A lysine flanked by two exposed leucines marked the site, a helical face of a Clostridium tyrosine-type recombinase/integrase. Acidic side chains lined the same face, so a partner had to accommodate grease and charge side by side. The partner here was a helical minibinder of 63 residues. All structures and changes in binding described below were computed, and none was measured.

Target sequence: MKTRVINIEEYKAILTTIGSGFTFKVNGADRKFRPNQRVKLALMLEGNLGVRIGDTLNLTLNSFRNNGTNIVLDIVEEKTGKNRTFTAPKELYLVVKEYALDNKLSTDDKLFPITERAVQKQLKIVCNYLGLENISTHSFRKFYANEIFNNNGQNIELVRALLQHSTIAITQKYLGVSSKEIESAISNHVHIV

Starting binder: MLKQLKKEYMEELLPIVDFLYEAYLKAGKEGKKEVRKIHREAHKIYVAIRNILDELIEEEEKQ

Folding the sequences together gives this model.
């Protein structure tokens, strides 16, 4: 398994560290990771919306529509060509609007004019600094899947639908089951007559 | 109980921040900088309150 799920503490640590910046050593020489609000927000959106990183990097303010009652997000998925329309959390939209003002973006400007590769490189530097392994941009989509799963009665079909997976088997790869959970389930099931 | 309190406070605060955003978009040249400052501070307060309530909820759940 190339990419693992991150938990809420790792999610917070990674994003906080990207936003704050830090100094680290490469072969004895000091290097600076400058605060990067762009990468921080891109990964935050992936972790809160479950949108693939490639599609997240194509978002504009016009991707978000206020229909009078809700904030609606429209995406044409790059990988599948399929249209997705869903309600975006209003609080997340507030964050996006503030970011756009701070960066003087117009409504048709890409929020994140960077490549997937650039995001992955930044993420790798941060994870190395924090001592975290086997984390990629996809870990944030897995974080989304696991949060939805655990907070909605462990409904795997809901997760499959939200991630637009063709089978439950694909979705199961996003969801972790610990050895302790397995042992507990077996122990709790014992029925001796 | 704290989760319901967070929901109520955030729902009341969100329209205020959004109103200031819209006021900024509509502001004329002379007022635009000041409205933006007010909007930015309101958004910071919103985030601070949410973060505090999130921490309190986490502590309550750990007992």

In the starting model, the binder's first helix laid Leu14 and Val17 against target Leu94, and Tyr21 and Tyr24 against target Leu101, while its Asp18 paired with the central lysine, Lys97. From the second helix, Arg36 and Arg40 formed salt bridges with target Glu98 and Asp102, as did Arg50 with target Glu91. Each variant was made from the best design so far, called the baseline.

Modeling suggested that, upon Asp18→Arg + Tyr24→Phe, the binder lost affinity for the target. No reliable pose emerged, so only the old contacts offered clues. Arginine put a positive charge where aspartate had paired with target Lys97, while phenylalanine removed the hydroxyl from a ring resting on target Leu101. Repulsion was a plausible cause, but the two changes were not separated.

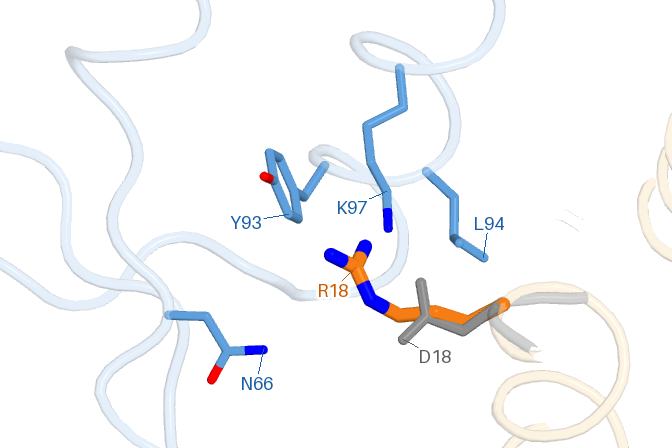
Asp18→Arg is laid onto the earlier pose, with the old side chain gray, the new one orange, and target Asn66, Tyr93, Leu94 and Lys97 blue. Throughout, dashed lines are the polar contacts of just the one model drawn; only those that persist from model to model count as bonds in the text.

The predicted affinity of the Asp18→Glu + Tyr24→Phe variant sank below the baseline, and its placement was uncertain. Glutamate kept the negative charge, so charge reversal could not explain this loss. Its extra methylene may have spoiled the fit to target Lys97, or the missing hydroxyl at binder position 24 may have hurt both variants.

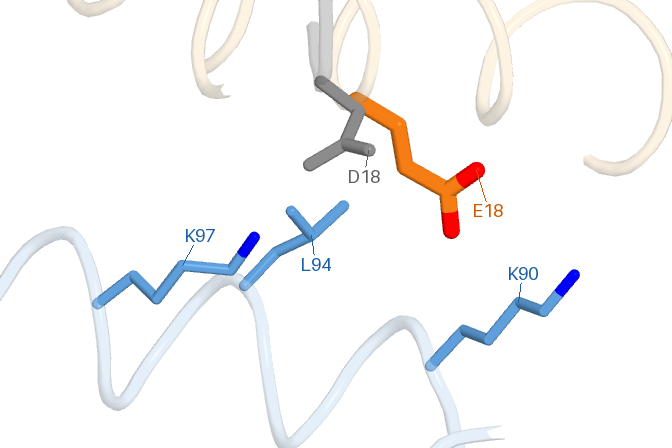
Asp18→Glu is shown with target Lys90, Leu94 and Lys97.

Introducing Arg40→Glu + Arg50→Gln into the second helix decreased the computed affinity. The first change set an acid where arginine had bridged target Glu98 and Asp102, and the second neutralized the partner of target Glu91. Poorer charge matching along this acidic stripe seemed likely, although there was no dependable structure to confirm it.

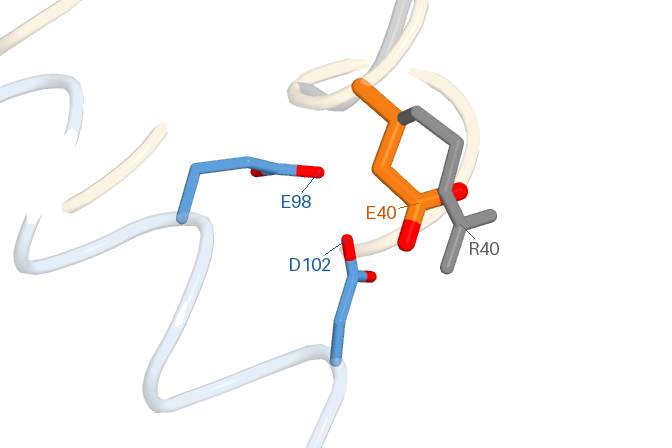
Arg40→Glu is overlaid on the earlier pose beside target Glu98 and Asp102.

For Leu14→Tyr + Tyr21→Met + Arg36→Tyr, the prediction was a loss in affinity. In the baseline, Leu14 had touched target Lys90 and Leu94, Tyr21 had covered target Lys97 and Leu101, and Arg36 had engaged the acidic stripe. The variant altered bulk, shape and charge at once and could not be placed with confidence, leaving the cause unresolved.

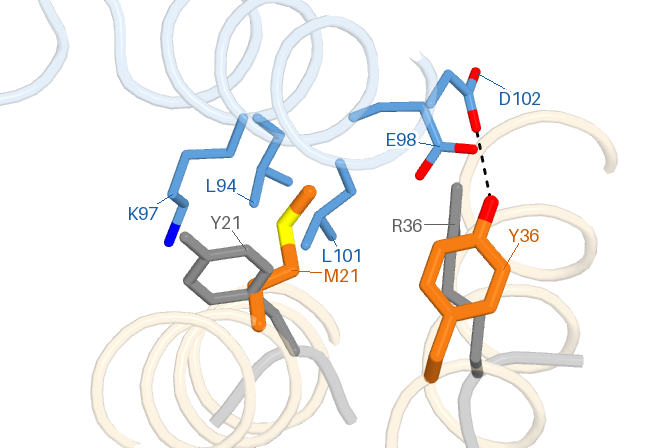
Tyr21→Met and Arg36→Tyr appear with target Leu94, Lys97, Glu98, Leu101 and Asp102.

Upon Asp18→Leu alone, the modeled binder lost affinity. Leucine resembles aspartate in outline but cannot form a salt bridge with target Lys97. Although the new contacts were uncertain, this isolated change suggested that the carboxylate itself was useful.

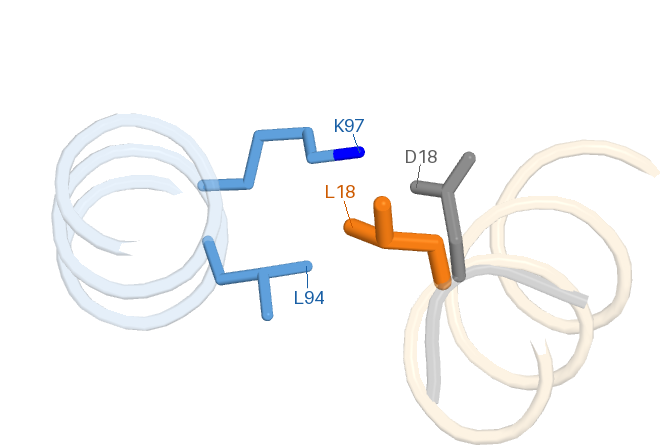
Asp18→Leu is superimposed on the earlier pose near target Leu94 and Lys97.

The Leu14→Arg + Arg36→Ile variant's expected affinity fell below the baseline, with no trustworthy pose. A positive charge replaced the leucine beside target Lys90 and Leu94, while isoleucine could not inherit the salt bridges to target Glu98 and Asp102. Either could have been costly.

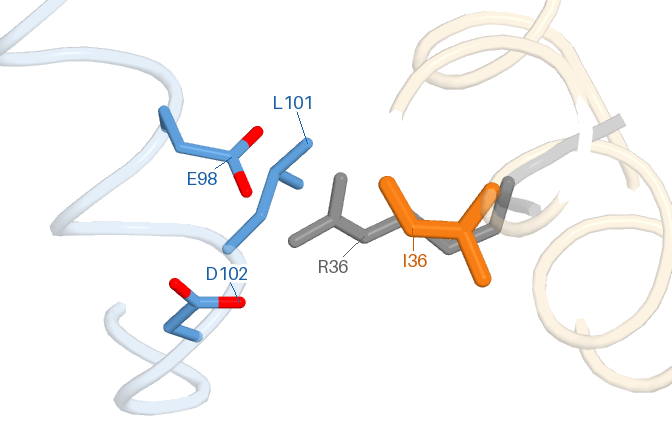
Arg36→Ile is laid onto the earlier pose with target Glu98, Leu101 and Asp102.

Introducing Leu14→Lys by itself decreased the predicted affinity. The model settled on no clear arrangement, but the old contacts suggested a reason: a charged amine would be a poor cover for target Leu94 and an unwelcome neighbor for target Lys90.

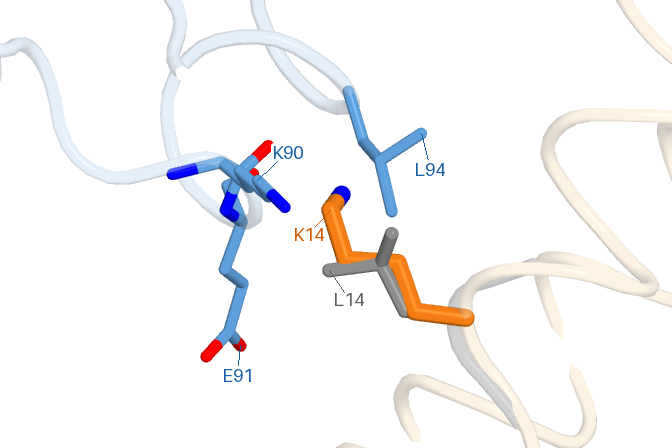
Leu14→Lys is overlaid on the earlier pose among target Lys90, Glu91 and Leu94.

The computed verdict on Tyr24→Leu was weaker binding. The tyrosine had rested on target Leu101, and a shorter, branched side chain may have lacked the reach or flat face to do so. This pose was also doubtful, and the starting design remained the baseline.

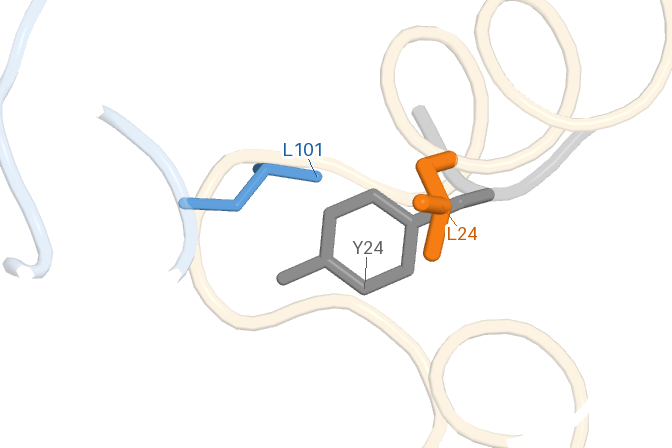
Tyr24→Leu is superimposed on the earlier pose next to target Leu101.

Modeling suggested that, upon His43→Tyr + Asp54→Lys, the binder gained greatly in affinity. On the second helix, Tyr43 lay against target Leu94 and Glu98 just as histidine had, and its larger, less polar ring may have filled that space better. Binder position 54 made no lasting contact before or after, yet a lysine there could have suited the acidic face from a distance. Neither change was tested alone, and both entered the new baseline.

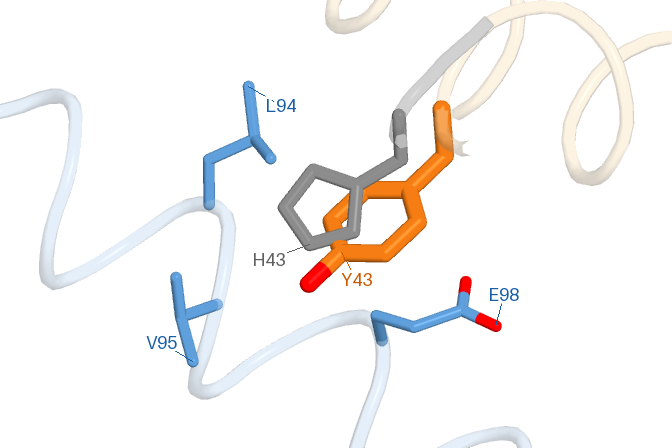
His43→Tyr is shown with target Leu94, Val95 and Glu98.

The Arg50→Glu variant's predicted affinity dropped below this baseline. A salt bridge to target Glu91 became a close approach of like charges, the likely source of the loss. The binder also shifted, bringing its Met10 onto target Lys90 and Leu94 but breaking the bridges from its Arg36 and Glu58 to target Glu98 and Lys12, respectively.

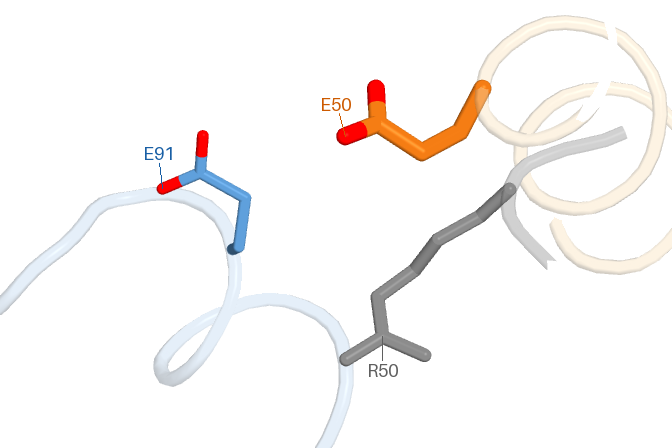
Arg50→Glu appears with target Glu91.

Introducing Leu14→Tyr + Tyr43→Phe left the computed affinity about the same. Binder Tyr14 kept the leucine's contacts, Phe43 added target Val95 to its neighbors, and binder Tyr46 gained a hydrogen bond to target Glu91. Unless opposing effects canceled, position 14 tolerated a ring and position 43 did not need its hydroxyl. Neither change was kept.

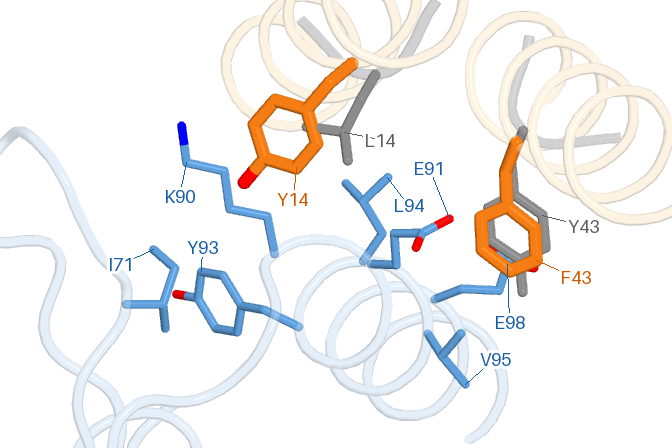
Tyr43→Phe and Leu14→Tyr are shown with target residues including Lys90, Leu94, Val95 and Glu98.

For Leu14→Ile, the prediction was a gain in affinity. Isoleucine still met target Lys90 and Leu94 and now reached target Tyr93 as well. The pose shifted, so that binder Met10 lay against target Lys90 and Glu91 and binder Lys6 paired with that glutamate, while the salt bridges from binder Arg36 to target Glu98 and from binder Glu58 to target Lys12 disappeared. Moving the branch point toward the backbone apparently seated the first helix better, and this variant became the baseline.

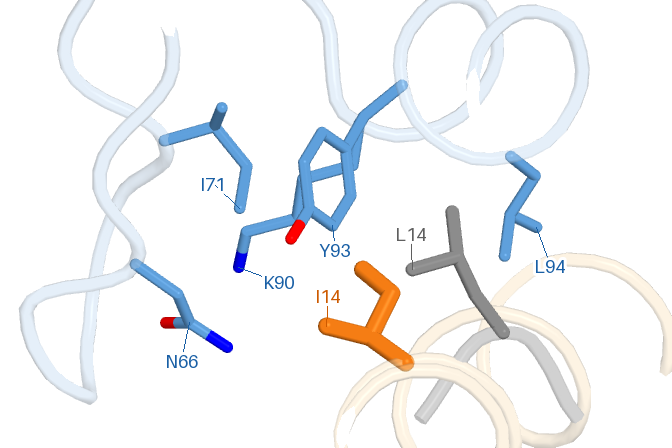
Leu14→Ile is shown with the old binder laid onto the new pose, near target Asn66, Ile71, Lys90, Tyr93 and Leu94.

Upon Leu13→Phe + His39→Phe + Arg50→Tyr, the modeled binder gained affinity. Phe13 stayed on target Leu94. Phe39 gave up histidine's hydrogen bond to target Glu98 but remained against that residue and Leu101. Tyr50 exchanged the salt bridge to target Glu91 for a hydrogen bond and close packing, while binder Lys6 and Tyr46 let go of that glutamate. Broader aromatic surfaces may have outweighed the lost polar contacts, though no single ring could be credited. All three changes were carried forward.

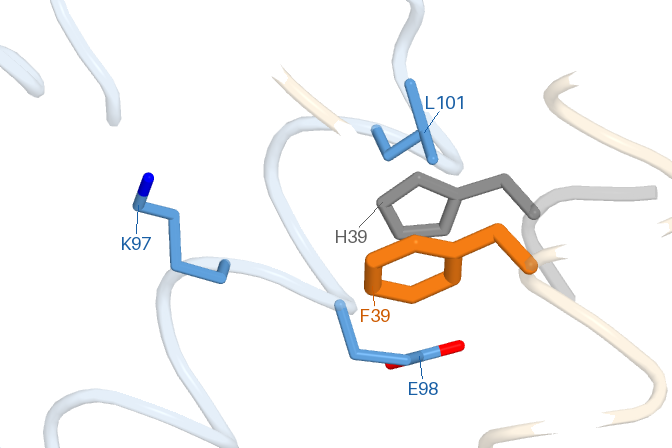
His39→Phe appears with target Lys97, Glu98 and Leu101.

The Leu25→Arg + Arg36→Asp + Phe39→Ile variant's predicted affinity sank far below the baseline. Arg25 lost the leucine's contact with target Ser106. Arg36 had hydrogen-bonded to the backbone of target Leu101 and Asp102, whereas the short aspartate only grazed Leu101. Ile39 kept target Leu101 but no longer reached Glu98, and binder Tyr21 slipped off target Leu61 and Ala100. This end of the interface seemed to have loosened broadly, despite new contacts from binder Arg40.

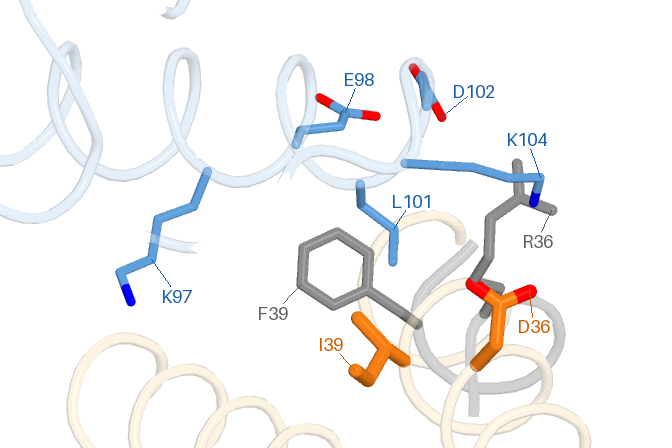
Arg36→Asp and Phe39→Ile are shown with target Lys97, Glu98, Leu101, Asp102 and Lys104.

Introducing Val17→Thr sharply decreased the computed affinity. Valine had nestled against target Leu94 and Lys97. Threonine, nearly the same shape but with a hydroxyl in place of a methyl, traded that packing for hydrogen bonds to the lysine, and binder Tyr21 and Arg36 lost their bonds to the backbone of target Leu101. The new bonds probably could not repay the lost nonpolar contact and the cost of taking a hydroxyl out of water.

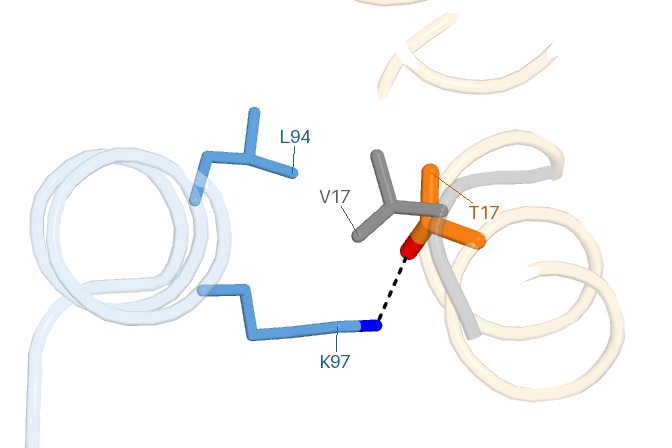
Val17→Thr appears with target Leu94 and Lys97.

The computed verdict on Glu11→Asp + Val17→Ser was a loss in affinity. Asp11 preserved the salt bridge to target Lys90 but no longer lay along it. Ser17, like threonine, hydrogen-bonded to target Lys97 and gave up target Leu94. This fitted a preference for a nonpolar residue at position 17, although the shortened acid may have contributed.

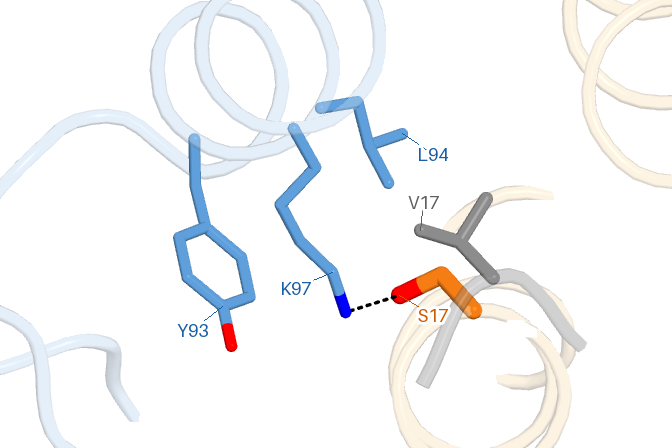
Val17→Ser is shown with target Tyr93, Leu94 and Lys97.

Modeling suggested that, upon Glu11→Leu + Ile14→Met + Tyr24→Phe, the binder lost a great deal of affinity. Leucine removed the charged partner of target Lys90, flexible methionine replaced the isoleucine fitted against target Lys90, Tyr93 and Leu94, and the ring beside target Leu101 and Lys104 lost its hydroxyl. Without a credible pose, the loss could not be apportioned.

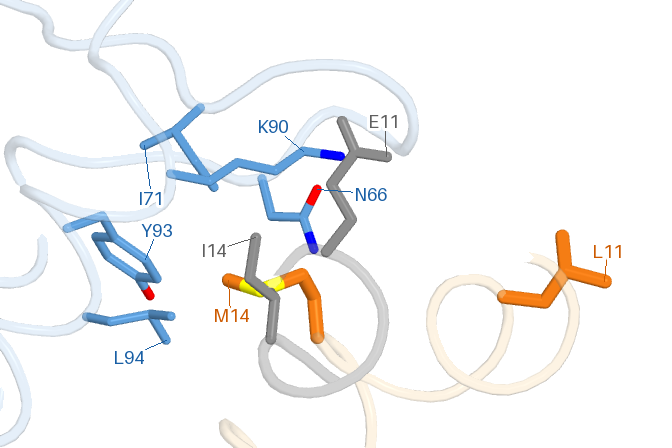
Ile14→Met and Glu11→Leu appear with target Asn66, Ile71, Lys90, Tyr93 and Leu94.

The best design overall carried Leu13→Phe + Leu14→Ile + His39→Phe + His43→Tyr + Arg50→Tyr + Asp54→Lys. Its interface was modeled with confidence, and its predicted affinity was far above that of the start.

Final binder: MLKQLKKEYMEEFIPIVDFLYEAYLKAGKEGKKEVRKIFREAYKIYVAIYNILKELIEEEEKQ

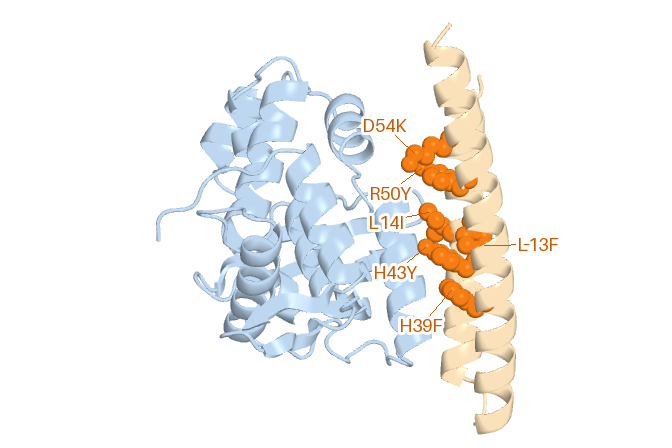
The final complex is shown with the target pale blue, the binder pale orange, and the side chains that differ from the start as orange spheres.

Taken together, the predictions favored a nonpolar cover for target Leu94, supplied by binder Met10, Phe13, Ile14, Val17 and Tyr46. Single changes gave the firmest evidence, for isoleucine at position 14 and valine at 17. Beside this core, the preferred binder set Glu11 against target Lys90 and Asp18 against target Lys97, with the aspartate also hydrogen-bonding to target Asn66 and Tyr93. Around target Leu101 it placed the rings of Tyr21, Tyr24 and Phe39, with Arg36 long enough to reach the target backbone. The acidic stripe did not demand a positive partner everywhere, since the favored combinations put aromatic rings at binder positions 39 and 43 against target Glu98, and a tyrosine at 50 against target Glu91.

The predictions argued against a small hydroxyl side chain at binder position 17, a positive charge at 14, an acid at 50, and leucine at 18 or 24. Acids at 36 or 40 and phenylalanine at 24 were also suspect, though they appeared only alongside other changes. On this face, close nonpolar packing with matched charges at its edge was generally expected to bind better than an extra hydrogen bond in the core.